The target is a rhodanese-like domain-containing protein from Candidatus Trichorickettsia mobilis: MTVRNLTSIEAYGLMQTTLGSMLIDVRTDKEWQENGVILNNKHNIILLLSWRILPDMVQNPSFVEEMSIKVNDYHTHLFFLCRSGVRSFEAANFITNHGYLNCYNIVDGFLGGEHGKGWKNNNLPWQVL

The starting binder is a nanobody: EVQLVESGGGLVQAGGSLRLSCVASGIDIEDHVMAWYRQPPGNERDWVATIFEDLIFYADSVKGRFTVSRDNAKNTLYLQMNSLEPEDTATYYCWDPVSDIWGQGTLVTVSS

Predicted complex (target, then binder):
């Protein structure tokens, strides 16, 4: 099963029409503090759950357990975000392989890269922690 | 400037069919997430359907009866409504969630 890549603009649009969808921000806690986080939407739940953990950036061994506690419906639409789309693609594929049916990768991430400007630079809703 | 104009509403008997149109300007609907919502009298707007490329989703209450489609050359979004029920009575709106632009709506009344 292939994870669908979406730009931040496309993901935002889908999230606004999909009640109960969740955005999974897989950045580090340092990145949340320094660069901000996505602003809560009354239709969407924002989860902060690191895919890789500082200082060594090893994969979070608790990731799937934490996901299963917070997302107990395998049909939930899950939008994965990191800084530039690489870590979030890894996390989205990992979670898809654990039976979650509707995982998407935000390919330009929070701060942008090769595939677009990213959530923040597209002026999508975000906030300082 | 993004504008969305719905049309095609009217009075129809239960079991009948209608096709709604939403003509867009200021955006290319081919590149955008588009949605249909409806507002029953005295109630909040309810989601009906979403379309983006090959991703198409429907509310459970309309699955199998309603079909969303589009004609990119005419920049027009469609909602084909079959097997209409009195509970489908509402003002129907198209929406571009990225621009947060709604159309003016088109009224559908389904009589028993």
């Amino acid at each position: 099963m292939t994870v669908r890549n979406l730009t931040s603009i496309e993901a935002y649009g889908l999230m606004q029409t999909t009640l109960g969808s969740m955005l999974i921000d897989v950045r580090t806690d340092k990145e949340w503090q320094e660069n901000g986080v996505i602003l809560n939407n009354k239709h969407n739940i924002i989860l902060l759950l690191s895919w890789r953990i500082l200082p060594d950036m090893v994969q979070n061994p608790s990731f799937v357990e934490e996901m299963s506690i917070k997302v107990n419906d395998y049909h939930t639409h899950l939008f994965f975000l990191c800084r530039s789309g690489v870590r979030s693609f890894e996390a989205a594929n990992f979670i898809t392989n654990h039976g979650y049916l509707n995982c998407y990768n935000i390919v330009d991430g929070f701060l942008g890269g090769e595939h677009g400007k990213g959530w923040k630079n597209n002026n999508l809703p975000w906030q300082v922690l | 400037e993004v504008q969305l104009v719905e049309s095609g509403g009217g009075l129809v008997q239960a079991g009948g069919s209608l096709r709604l149109s939403c003509v867009a300007s200021g955006i290319d609907i081919e590149d955008h997430v588009m949605a249909w919502y409806r507002q029953p009298p005295g109630n909040e707007r309810d989601w009906v359907a979403t379309i983006f490329e090959d991703l198409i989703f429907y509310a459970d209450s309309v699955k199998g009866r309603f079909t969303v489609s589009r004609d990119n050359a005419k920049n027009t979004l469609y909602l084909q409504m079959n097997s209409l029920e009195p509970e489908d009575t509402a003002t129907y709106y198209c929406w571009d969630p990225v621009s947060d632009i709604w159309g003016q709506g088109t009224l559908v009344t389904v009589s028993s």

The site combines a helical face of the target (I9, E10, Y12, G13, L14, Q16, T17) with strand residues R4, N5, L6 and Y104 and loop residues T18 and H77. The binder, numbered sequentially and not by an antibody scheme, meets it with all three CDRs. Every structure and outcome here is computed, and none comes from an assay. Each variant is made from the incumbent, the best design so far, and compared with it.

The binder is first altered by V98L, in CDR3, where the valine rests against target I9. Its predicted grip is greatly loosened. No reliable pose emerges, so we can only suppose that leucine's longer reach fits poorly here.

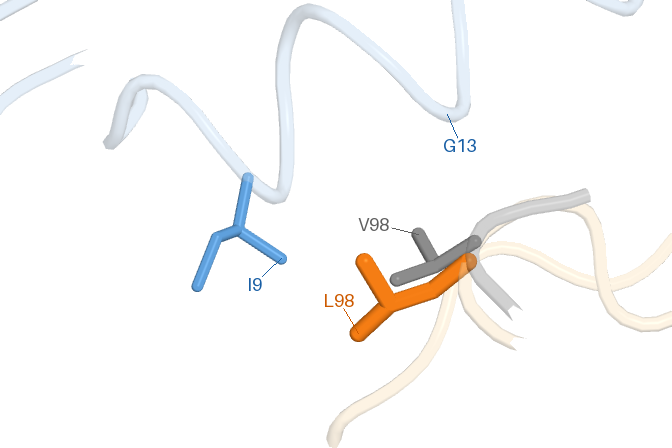
V98L near target I9 and G13, with the old side chain gray, the new one orange and target residues blue. The close-ups each come from a single predicted structure, whose polar contacts are dashed; the text goes by what most predictions agree on, which may be fewer bonds.

Next is E53R, in CDR2. The glutamate forms a salt bridge with target R4 but lies near the like-charged target E10. The predicted outcome is a gain of affinity. R53 bridges to E10, probably helping by turning that repulsion into attraction. This variant becomes the incumbent.

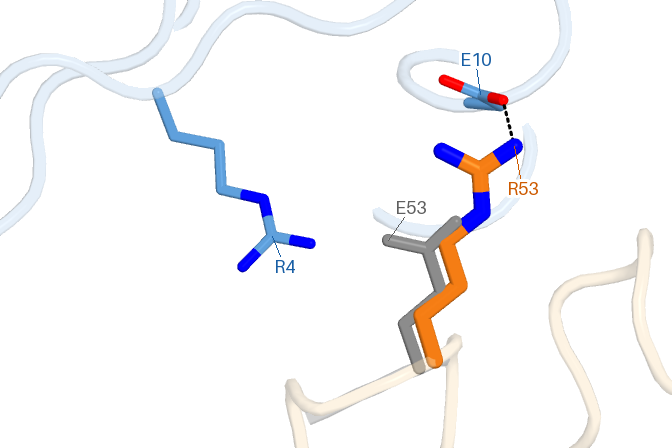
E53R with target R4 and E10.

F52L changes a CDR2 ring that lies against target E10 and L14. Computed affinity turns out higher. L52 touches only E10, while binder V33 gains contact with E10 and R53 hydrogen-bonds to the backbone of target N5, despite nearing the positive R4. The smaller side chain may let its neighbours settle closer. F52L is carried forward.

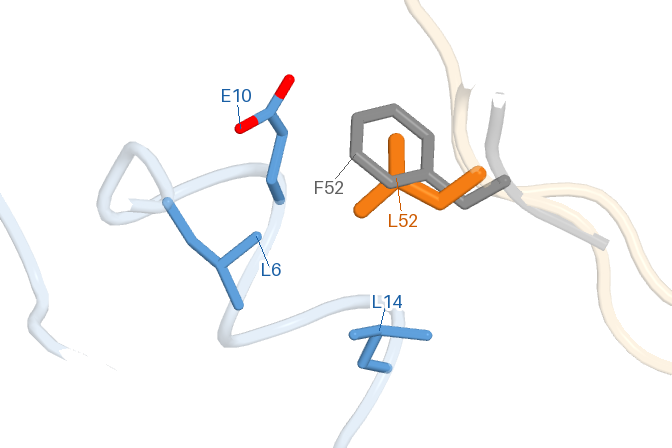
F52L with target L6, E10 and L14.

In V33A/L55P/V98I, the original residues touch target E10, G13 and L14 (V33, in CDR1), R4 (L55, in CDR2) and I9 (V98). Of the two designs, the incumbent is predicted to bind far better. A33 retains only G13, P55 still meets R4, and I98 adds Y12. Binder T50 shifts its packing from T17 to L14, and R53 loses its bond to N5. Lost packing or a proline-constrained loop could be responsible, but no mutation can be singled out.

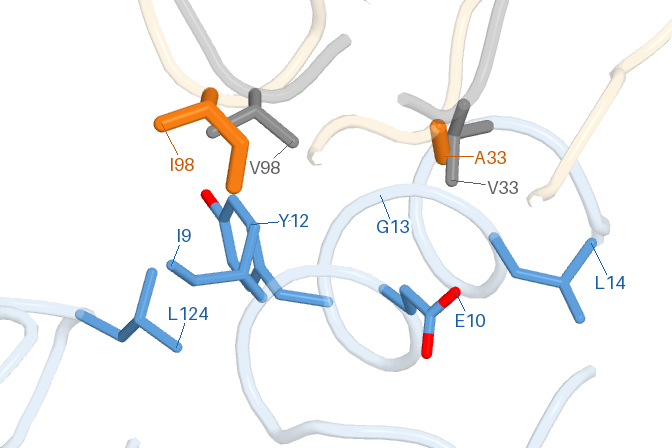
V33A and V98I with target I9, E10, Y12, G13, L14 and L124.

Consider L52R, which replaces the leucine lying against target E10. Predicted affinity is sharply lowered, and the binder finds no convincing placement. Although E10 is acidic, a long, charged side chain next to R53 may be hard to accommodate.

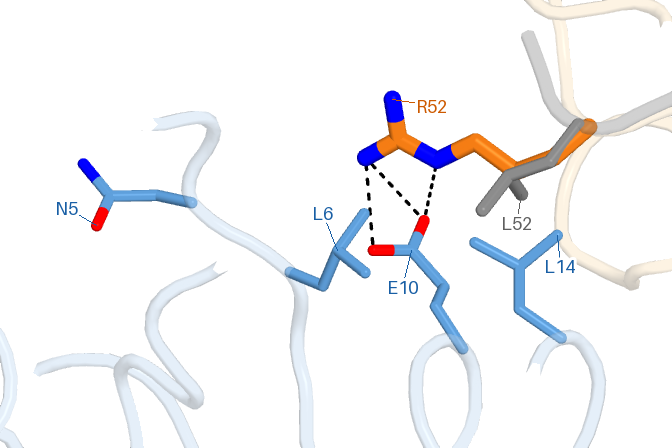
L52R with target N5, L6, E10 and L14.

L52I swaps that same leucine on target E10 for its isomer. The modelled grip is much weakened. I52 still touches E10, but binder V33, L57's predecessor F57, and P97 lose target L14, H77 and T17 respectively. This suggests that a small change of shape can shift the whole binder.

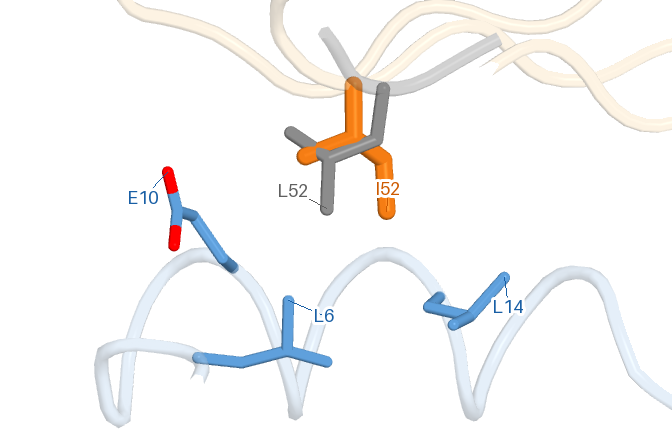
L52I with target L6, E10 and L14.

T50I removes a CDR2 threonine that both touches and hydrogen-bonds to target T17. The prediction is a large loss of affinity, with no dependable pose. Isoleucine is bulkier and lacks the hydroxyl, and either difference could matter.

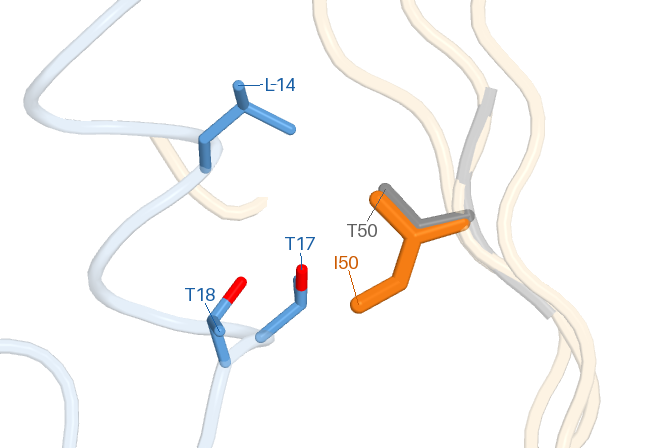
T50I, laid onto the earlier design's pose, with target L14, T17 and T18.

R53E takes away the arginine that bridges to target E10, bonds to the N5 backbone and sits near R4. Predicted affinity comes out far lower. E53 recovers the salt bridge with R4 but again faces E10, and the N5 bond is gone. Pairing with E10 appears to be the more valuable use of this position.

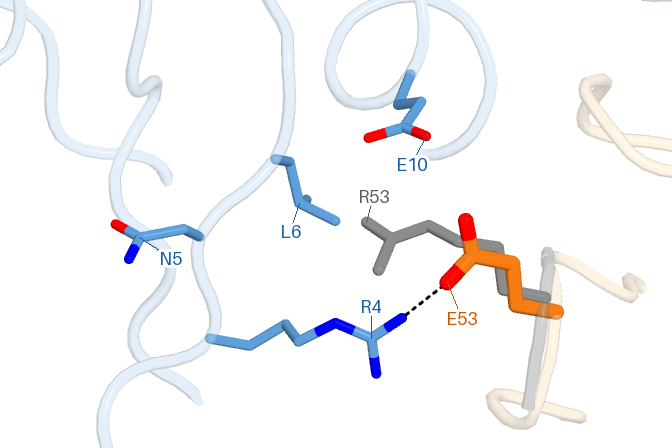
R53E with target R4, N5, L6 and E10.

In M34L/F57L/D100N, only F57 of CDR2 has steady contacts, with target L14 and H77; M34 in CDR1 and D100 in CDR3 have none. Here the better predicted binder is the variant. L57 keeps only H77, L34 and N100 make no lasting contact, and binder V33 loses L14. The contacts do not explain the gain, and no one mutation can take the credit. All three enter the incumbent.

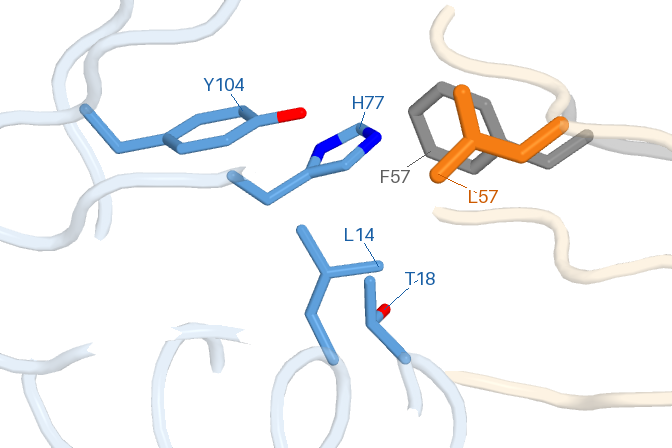
F57L with target L14, T18, H77 and Y104.

Take V33H, where the valine now touches target E10 and G13. Expected affinity falls steeply. H33 keeps G13 and trades E10 for L14 and T17, while binder T50 loses its packing on T17 and P97 loses Q16. Glycine lets a partner come close to the helix, and the larger ring probably disturbs that close fit.

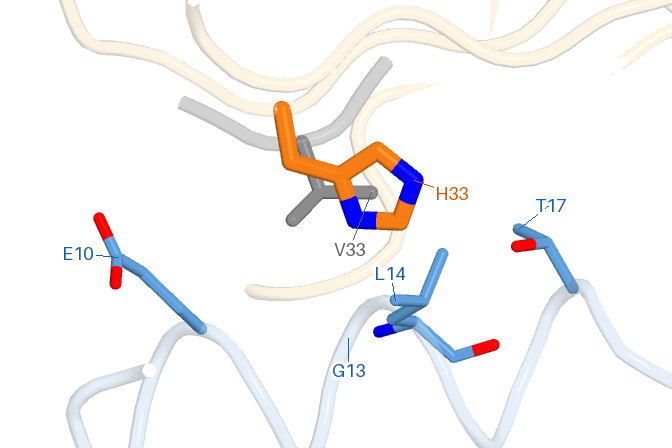
V33H with target E10, G13, L14 and T17.

D54Y alters the CDR2 aspartate that forms a salt bridge with target R4. The predicted hold is loosened. Y54 makes no steady contact, and although binder R53 is no longer close to R4, that relief seems not to repay the lost charge pair.

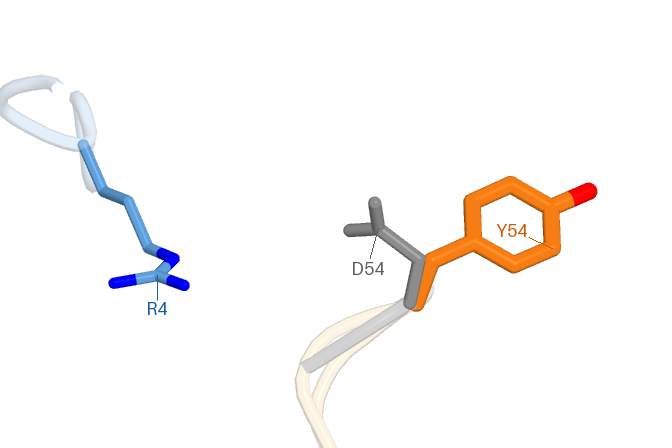
D54Y with target R4.

L52V shortens the leucine that meets target E10. The computed result is essentially no change in affinity. V52 keeps E10, binder T50 gains L14, and R53 adds packing against E10, perhaps compensating for the smaller side chain. Since valine and isoleucine both branch at the beta carbon, branching alone cannot explain the L52I result. The incumbent keeps its leucine.

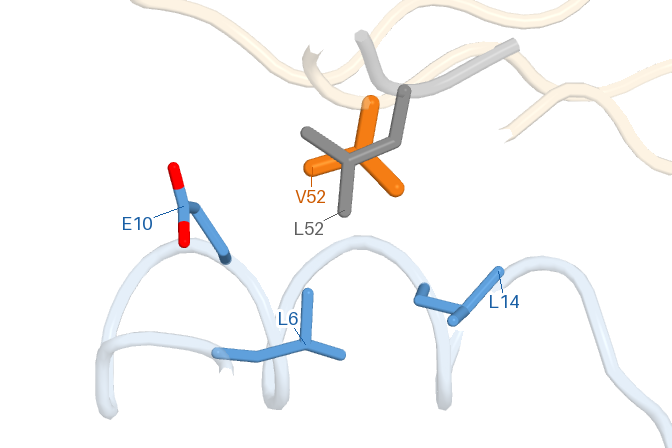
L52V with target L6, E10 and L14.

R53E is now made in the incumbent carrying M34L/F57L/D100N, where the arginine still pairs with target E10 and the N5 backbone, close to R4. Modelled affinity proves lower. E53 sits near E10, this time without a bridge to R4. The drop is smaller than before, but both backgrounds point to a preference for positive charge here.

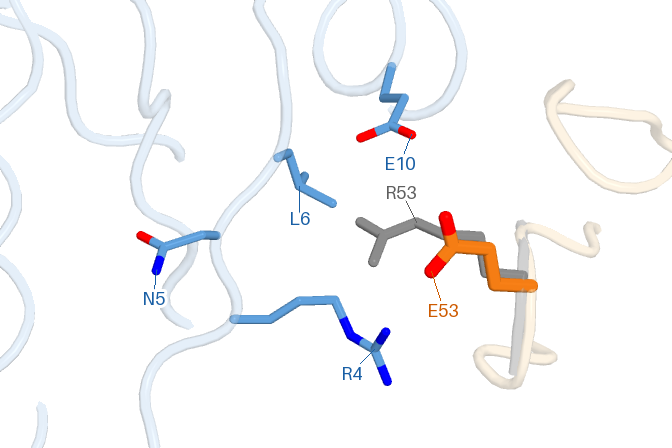
R53E with target R4, N5, L6 and E10.

L52P puts proline in place of the leucine on target E10. Between the two, the prediction strongly favors the incumbent. P52 moves to L14, which binder T50 and L57 also reach, and binder H32 meets I9. However, A35 in CDR1 loses T17 and R53 loses its N5 bond. Proline probably reshapes CDR2, and the new contacts do not make up for it.

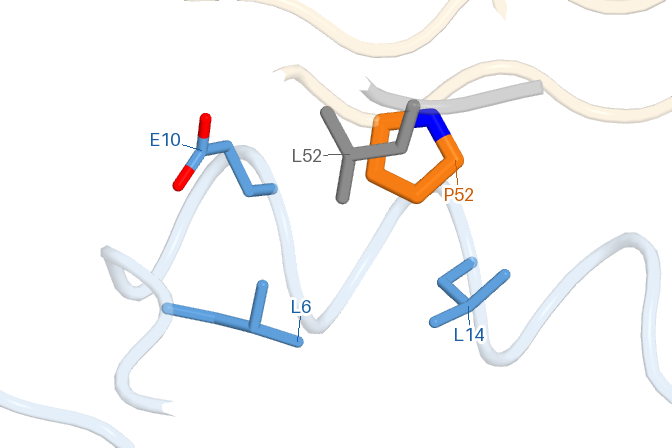
L52P with target L6, E10 and L14.

Now consider V33E, at the valine resting on target E10 and G13. Affinity is predicted to drop greatly, and no trustworthy pose is found. A carboxylate here would probably be partly buried and close to the negative E10.

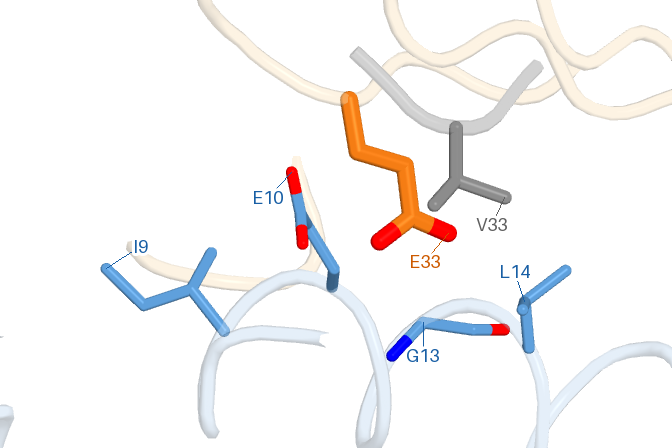
V33E with target I9, E10, G13 and L14.

V98A trims the CDR3 valine that touches target I9. The binder's computed grip slackens. A98 has no steady contact, and binder P97 loses Q16 and T17, although V33 regains L14. Alanine seems too short to support this loop against the helix, so the incumbent stands.

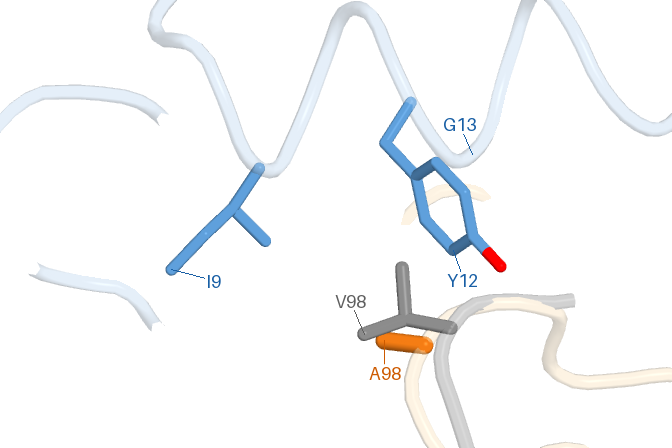
V98A with target I9, Y12 and G13.

The best design overall carries M34L/F52L/E53R/F57L/D100N. It is predicted to bind far better than the start, with a confidently modelled interface: EVQLVESGGGLVQAGGSLRLSCVASGIDIEDHVLAWYRQPPGNERDWVATILRDLILYADSVKGRFTVSRDNAKNTLYLQMNSLEPEDTATYYCWDPVSNIWGQGTLVTVSS

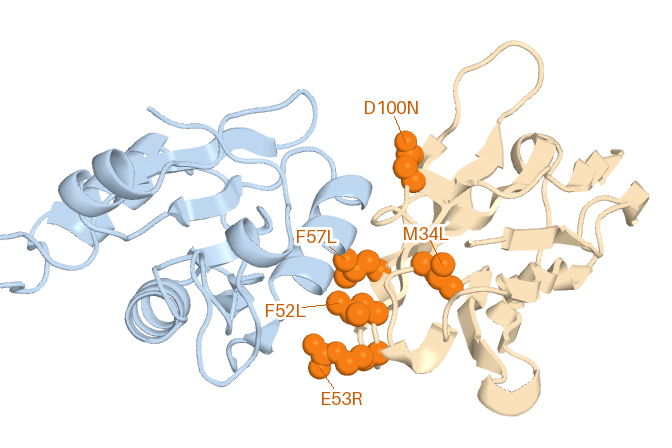
The whole final complex, with the target pale blue, the binder pale orange and side chains that differ from the start as orange spheres.

For this target, the predictions favor compact side chains along the helix and matched charges beside it. On the binder, that means valine at 33 over target E10 and G13, valine at 98 against I9, threonine at 50 to hydrogen-bond with T17, and leucine or valine at 52 against E10. They favor arginine at 53, for target E10 and the N5 backbone, and aspartate at 54, for R4. Binder A35, W95 and P97 complete the packing around target G13, Q16 and T17, while L55 meets R4 and Y104 and L57 meets H77, though none of these positions is tested alone.

The predictions disfavor histidine or glutamate at 33, isoleucine at 50, glutamate at 53, tyrosine at 54, and leucine or alanine at 98. At 52, phenylalanine trails leucine, and arginine, proline and even isoleucine fare far worse than leucine. Similar chemistry is no guarantee of a similar fit, so judge each mutation by its effect on the neighbouring contacts as well as its own.